Interviewer: What surface does this 77-residue minibinder cover on its target, a bacterial Impact N-terminal domain-containing protein?

The target sequence is: MADEHYFYSVGRQRIKMIKIKRSVFVCTLDHVESIEKAKAFISRISKANKTATHNCWAYILGEKGGVFHSSDAGEPSGTAGKPMLNILKNYHMTQTAAVVTRYFGGVKLGVRGLMDAYAESVKQTIDMEELKKLTQTICLEIQLPYGVNDIVINLLKPLQARILNTVYTERIVHHIEIETNRYAQVENLLMEFQSQGKLNFQVLPDQGN

The starting binder is: DNVTKEDLKALGITAEDFKEAAEELLEKYGEQLAPIFKRAKAKYGNDFEAIAAFLKREGVEIDLEDVREIVERRRRQ

The predicted pose of the binder on its target:
Amino acid sequence: MADEHYFYSVGRQRIKMIKIKRSVFVCTLDHVESIEKAKAFISRISKANKTATHNCWAYILGEKGGVFHSSDAGEPSGTAGKPMLNILKNYHMTQTAAVVTRYFGGVKLGVRGLMDAYAESVKQTIDMEELKKLTQTICLEIQLPYGVNDIVINLLKPLQARILNTVYTERIVHHIEIETNRYAQVENLLMEFQSQGKLNFQVLPDQGN
Amino acid sequence: DNVTKEDLKALGITAEDFKEAAEELLEKYGEQLAPIFKRAKAKYGNDFEAIAAFLKREGVEIDLEDVREIVERRRRQ
């Protein structure tokens, strides 16, 4: 049984301040689309918080979160960046960067305490709002007679096809949007009708902006 | 918990003291937090209970102990 593999990001920048013992941890979490944008985001937050004891960070990119990096930024090795990155991975996130800015409060937390604090800082920031599901889609154009329209539309509903636009001429023309992971099923259904001469369809090109 | 008028009275802190201390805290913890306070002030004016609730929703929960320490420091000057 294939698992549903959705990845998530945030819809807008999030900021969450938490205090553990006497240290303050401020997590800034945002959507980033590239390594360049991730680095720019990290630099901006670090410059805005130059008086902080540490500006630790992690980012995760790629369709399936396959590109990731992190930094402890002067904390003991493995105590900040990796805990932060692990939280991002546990939430199935991608196209996301987090910076946790620490203001030391005079009380040491120890290695485990630091790991827990950085993880909790990111976790609470993620938990502020719902995550934004990232979906990749394909657009199709379907041309079909009025007599078969209801049948085809009803068969497409369980496949989560979304009608973007409909034009009524001698035939009905739909532009529909389908998640990439469902395209094979939609194609099989539409090919069956097309082979019987009951409709035509074509994939519309992606005009990435 | 949300900050109330009763909480401030119990600590001997005025609404104006809370407002000034919150501004200092947000500047202390980096300029990235300053826009959050600026929006709170613009939206709620001097209604400190509404400001505190807004800050909490935006991810900034003000610790009254930090406020008291700031107020006490300012009163010694």

Designer: It lies across several strands and the end of a helix. On the target, I15, M17, V24 and Y103 offer a largely hydrophobic surface, with A48, polar N49 and positively charged K19 also in reach. Every structure and binding effect here is computed, and none is measured.

Interviewer: With the starting binder as the baseline, does the Y29W, Q32N, E61F mutant bind more tightly or more loosely?

Designer: More loosely, by prediction. In the binder's loops, W29 keeps tyrosine's contacts, N32 adds a hydrogen bond to target T28, and F61 only grazes the target. However, binder I36 and V60 lose their packing against target I15 and M17, which may explain the drop.

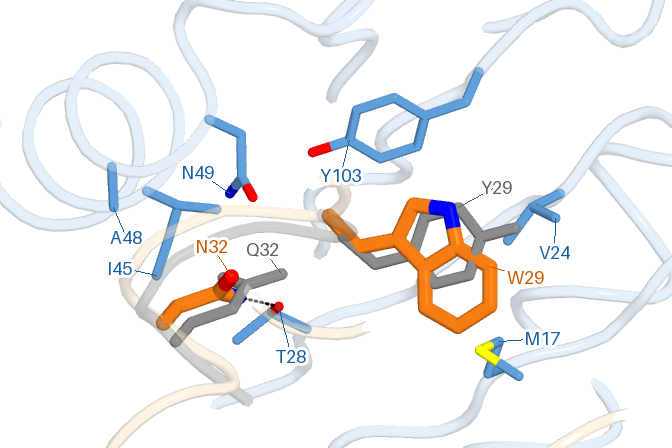
Y29W and Q32N near target M17, T28, N49 and Y103, with old side chains gray, new ones orange and target residues blue. Here and below, any dashes link polar atoms that lie close in one sampled model; some don't hold up in repeat predictions, and the text doesn't count them.

Interviewer: Would you keep D63Y or drop it?

Designer: Either way; predicted binding hardly shifts, so D63 stays. This loop aspartate forms a salt bridge with target K19. Tyrosine instead rests against target M17 and K19 and hydrogen-bonds to the lysine's backbone, apparently an even trade.

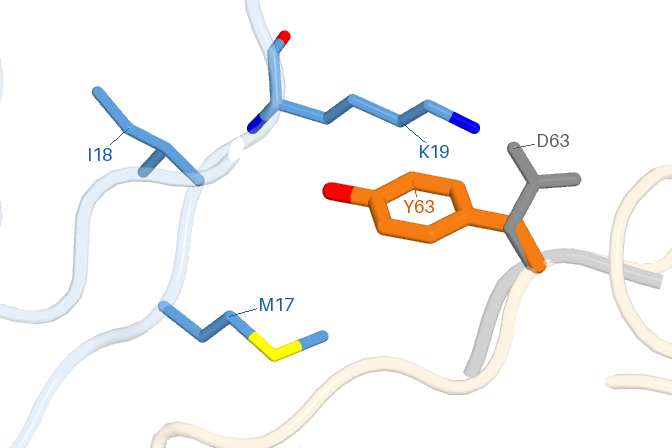
D63Y beside target M17, I18 and K19.

Interviewer: How do you rate Y29F, G30W and E31V together?

Designer: Harmful, the prediction says. F29 still meets target Y103 but loses its backbone hydrogen bond there, while W30 takes over the packing against target M17 and V24. V31 has less contact with target A48 than glutamate does. The added bulk seems not to repay these losses.

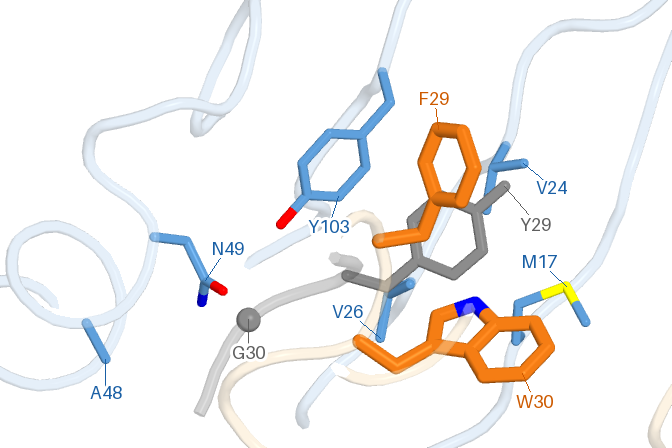
Y29F and G30W near target M17, V24 and Y103.

Interviewer: Does E61I tighten or loosen binding?

Designer: It loosens predicted binding greatly, leaving no reliable placement for the binder. The original loop glutamate only brushes target M17, so its contacts don't explain this.

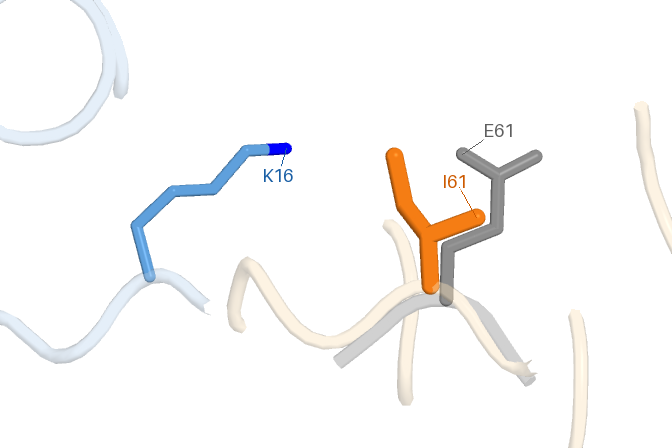
E61I overlaid on the baseline pose, near target K16.

Interviewer: Keep or drop E31I, I36F and E58D?

Designer: Drop them; computed binding suffers badly, and the docking becomes uncertain. In the baseline, loop residue E31 rests on target A48, I36 in helix 3 meets target I15, and E58 in helix 4 is peripheral. Phenylalanine might crowd its site, but no mutation is isolated.

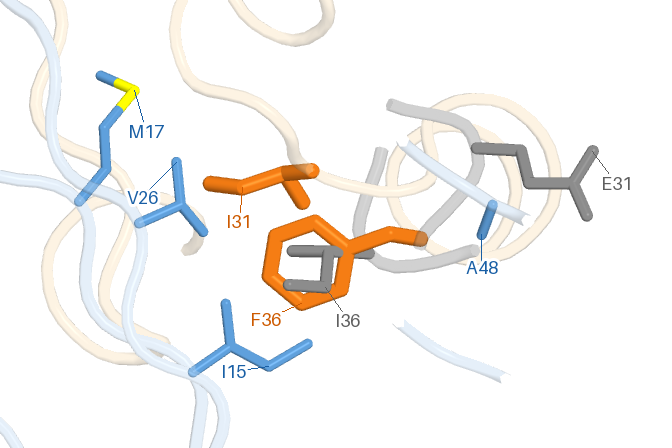
E31I and I36F overlaid on the baseline pose, near target I15, V26 and A48.

Interviewer: What is your rating of E61L?

Designer: Very harmful in the model, again with no dependable pose. Leucine and isoleucine both remove a charge, yet the mutant containing F61 still docks, so hydrophobicity alone is an incomplete explanation.

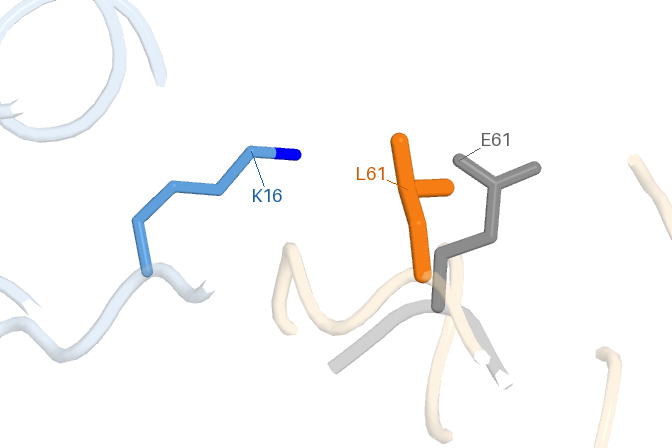
E61L overlaid on the baseline pose, near target K16.

Interviewer: Is G59D tighter or looser?

Designer: Far looser, as modelled, with no convincing complex. The binder's loop glycine makes a backbone-to-backbone hydrogen bond with target M17. Lying that close to a strand probably requires glycine's small size or backbone freedom.

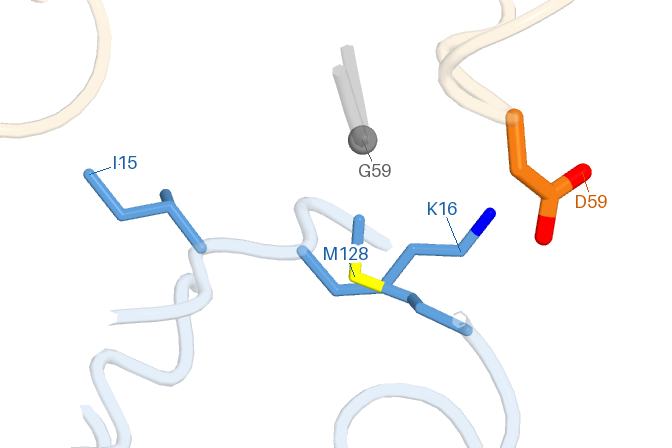
G59D overlaid on the baseline pose, near target I15, K16 and M128.

Interviewer: Would you keep D66T?

Designer: Drop it; expected binding falls sharply, and the binder has no settled position. D66, in helix 5, forms a salt bridge with target K19. Neutral threonine cannot replace that charge pairing, which is the likely cost.

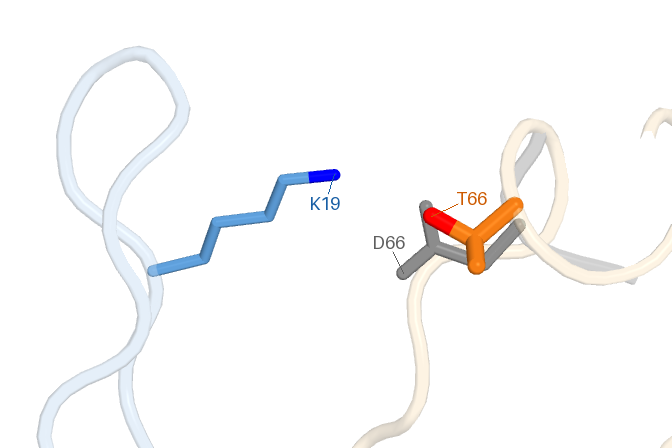
D66T overlaid on the baseline pose, beside target K19.

Interviewer: How does L33A rate?

Designer: Strongly harmful, by prediction, with no trustworthy pose. L33 in helix 3 sits against target I15. Alanine's lone methyl group presumably leaves a gap, either at the interface or within the binder.

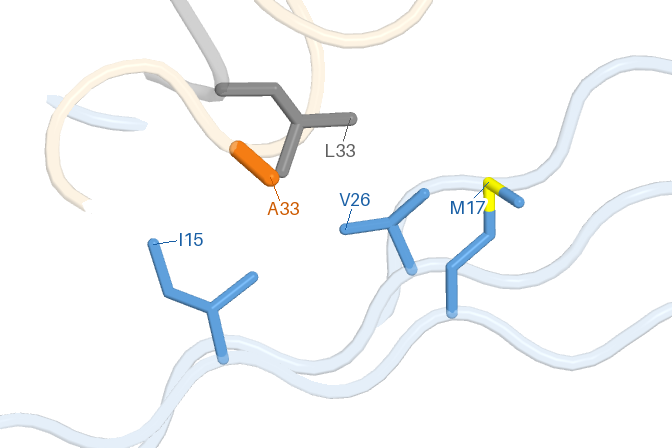
L33A overlaid on the baseline pose, near target I15, M17 and V26.

Interviewer: Do Y29L, L33R and R57W strengthen or weaken binding?

Designer: They weaken modelled binding severely, and the pose is unresolved. Leucine removes the ring lying against target M17, V24 and Y103, while arginine brings charge toward hydrophobic target I15. Either could matter, as could replacing R57 in helix 4, though it only skims target M128.

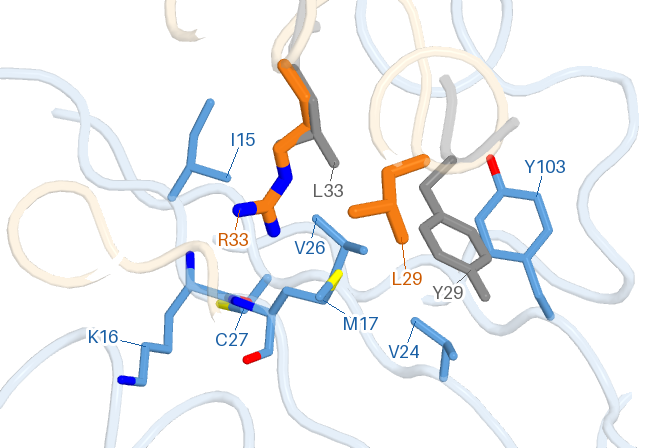
Y29L and L33R overlaid on the baseline pose, near target I15, M17, V24 and Y103.

Interviewer: Keep or drop K28Q?

Designer: Keep it; predicted binding improves, making this the baseline. K28 in helix 2 lightly touches target T51 and Y103, and glutamine brushes only the latter. Binder L33 and I36 also stop packing against target I15, so the contacts don't account for the gain.

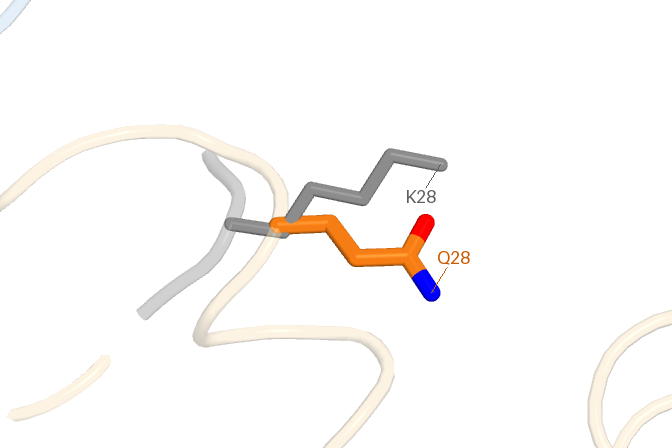
K28Q, with no target residue close enough to draw.

Interviewer: How do you rate K19L, V60I and E61N on the binder?

Designer: Beneficial, the prediction says, and all three join the baseline. Binder position 19, in helix 2, has no lasting target contact either way. I60 touches target M17 less than valine does, and N61 grazes target K16 and M17. Neither the cause nor the responsible mutation is evident.

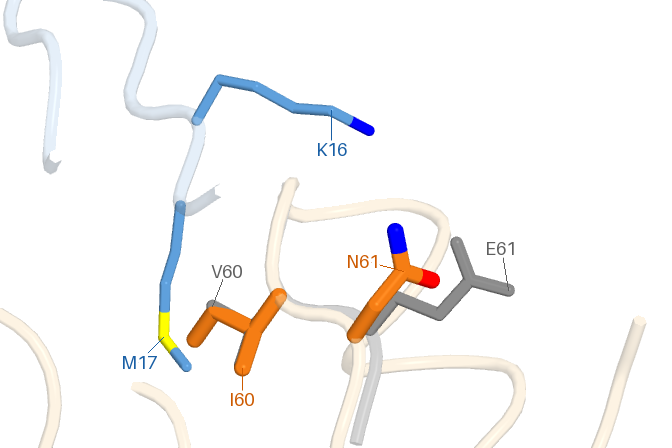
V60I and E61N beside target K16 and M17.

Interviewer: Is the Q32E, N61E, V71Y mutant tighter or looser?

Designer: Much looser, as computed. In this baseline, Q32 nestles against target I15 and I45 and hydrogen-bonds to target T28 and N49. Glutamate retains only I45 of these, suggesting that the neutral amide fits better, though the other mutations, with little or no target contact, may contribute. New salt bridges from binder E32 and E69 to target R44 and R22 don't compensate, nor does binder L33 regaining target I15.

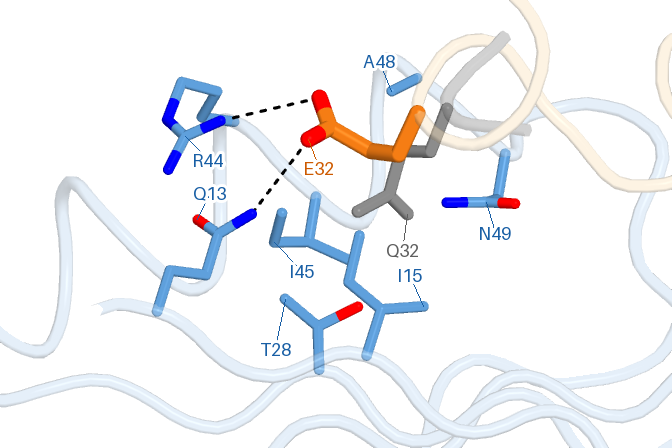
Q32E among target I15, T28, R44, I45 and N49.

Interviewer: Would you keep E31K?

Designer: Drop it; predicted binding suffers. Both residues lie against target A48 and share a backbone hydrogen bond with it, so the contacts offer no explanation. Reversing the charge may be unfavorable near a target helix rich in lysine and arginine.

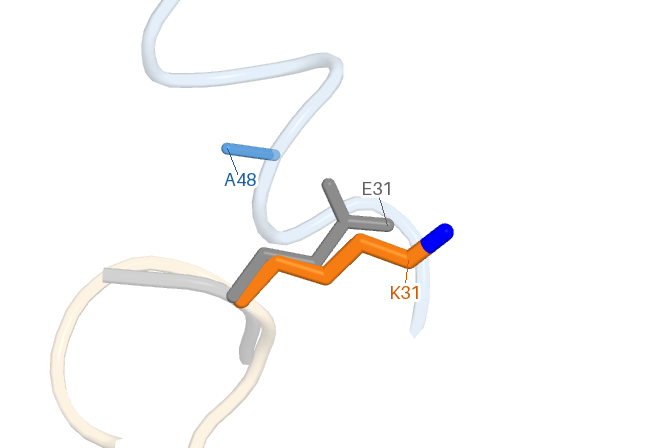
E31K beside target A48.

Interviewer: Your rating of F37Y?

Designer: Neutral, by prediction, so F37 stays. Neither ring, in helix 3, consistently reaches the target, so the added hydroxyl probably has nothing to offer the interface.

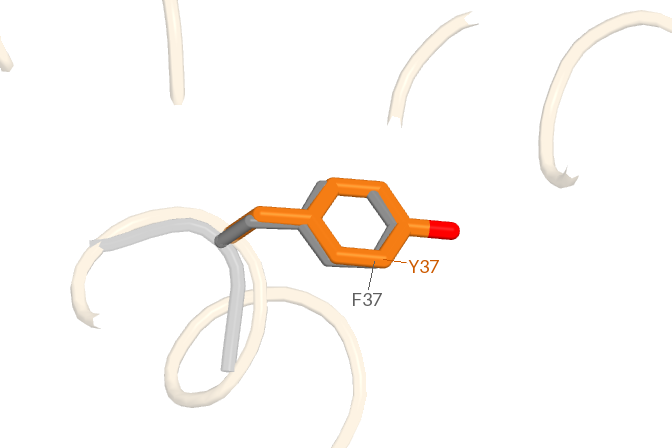
F37Y, with no target residue near enough to show.

Interviewer: Do L33I, D66L and E69F tighten or loosen binding?

Designer: They loosen expected binding greatly, with no credible docking. Baseline L33 now rests on target V26, and isoleucine changes its shape, while E69 in helix 5 scarcely meets target R22. D66L removes the charge paired with target K19, a plausible culprit given D66T, though not isolated here.

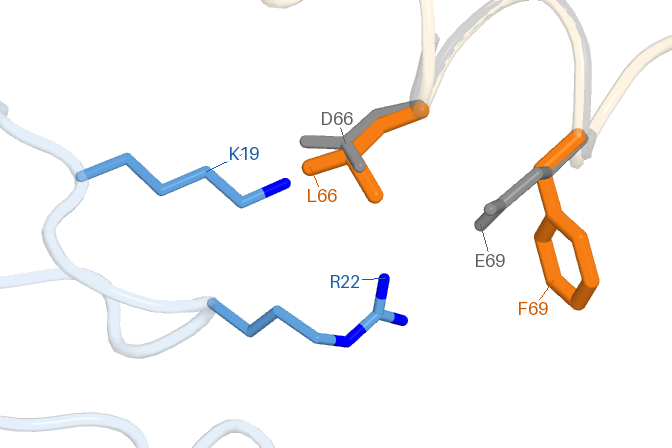
D66L and E69F overlaid on the baseline pose, near target K19 and R22.

Interviewer: Keep or drop G30T, Q32F and D63E?

Designer: Drop them; modelled binding suffers heavily. T30 keeps the backbone bond to target Y103 and adds a hydrogen bond to target N49, and E63 preserves the bridge to target K19. F32 still covers target I15 and I45 but loses glutamine's bonds to target T28 and N49. That loss may matter, as may stiffening the loop by replacing glycine.

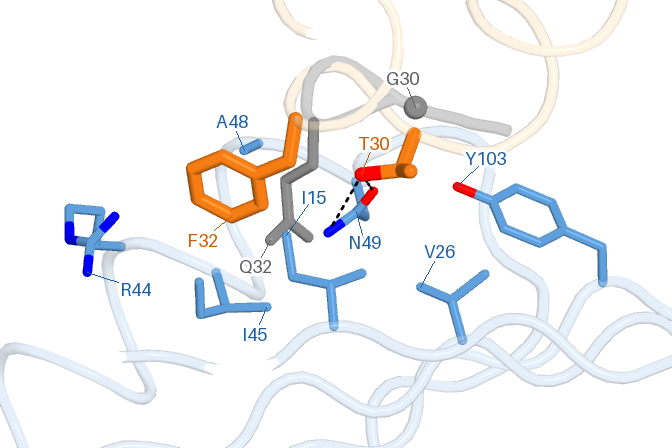
Q32F and G30T near target I15, I45, N49 and Y103.

Interviewer: How do E31V, I36V and D66Y rate?

Designer: Very harmful, as predicted, and the binder's placement is uncertain. Baseline E31 contacts target A48, whereas I36 only skims target I15. Tyrosine cannot reproduce D66's salt bridge to target K19, which fits the other replacements there, but the valines may share the blame.

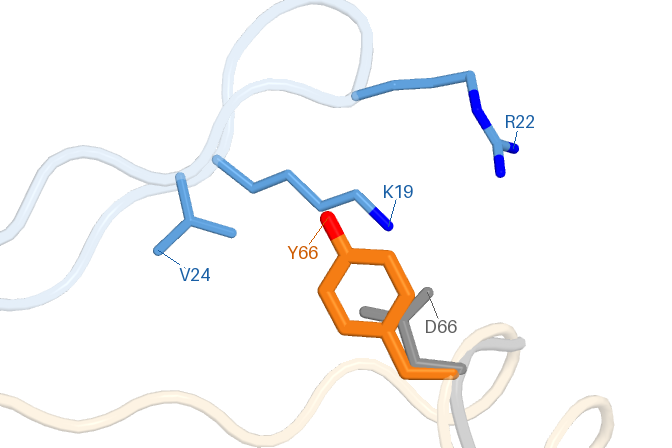
D66Y overlaid on the baseline pose, near target K19, R22 and V24.

Interviewer: Which design comes out best overall?

Designer: The binder carrying K19L, K28Q, V60I and E61N. Its predicted binding is far better than the starting design's, and its interface is modelled with confidence.

Its sequence is: DNVTKEDLKALGITAEDFLEAAEELLEQYGEQLAPIFKRAKAKYGNDFEAIAAFLKREGINIDLEDVREIVERRRRQ

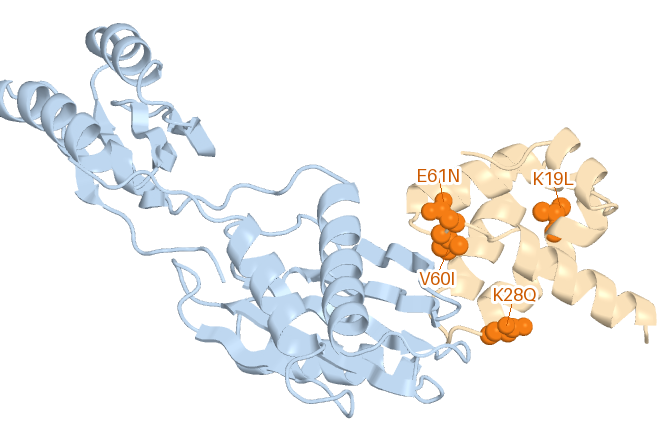
The whole final complex, with the target pale blue, the binder pale orange and side chains that differ from the start as orange spheres.

Interviewer: What does this target want from a binder?

Designer: The predictions favor a loop that combines packing with hydrogen bonds. Binder Y29 lays an aromatic ring against target M17, V24 and Y103, while the backbone of binder positions 29 to 31 bonds to target Y103 and A48. Glutamine at 32 serves both the hydrophobic target I15 and I45 and the polar target T28 and N49, and leucine at 33 covers target V26. The preferences at binder 29, 30 and 32 are less certain, since they rest on combined mutations.

Elsewhere on the binder, they favor glycine at 59, pairing with the backbone of target M17, and aspartate at 66, facing target K19. Binder D63 bridges to that lysine too, but tyrosine does about as well. Glutamine is preferred to lysine at binder 28, and L19, I60 and N61 are favored as a group, although all four make little or no contact.

The predictions argue against shrinking binder L33 to alanine, replacing G59 with aspartate, removing the charge at 66, placing lysine at 31, or putting isoleucine or leucine at 61.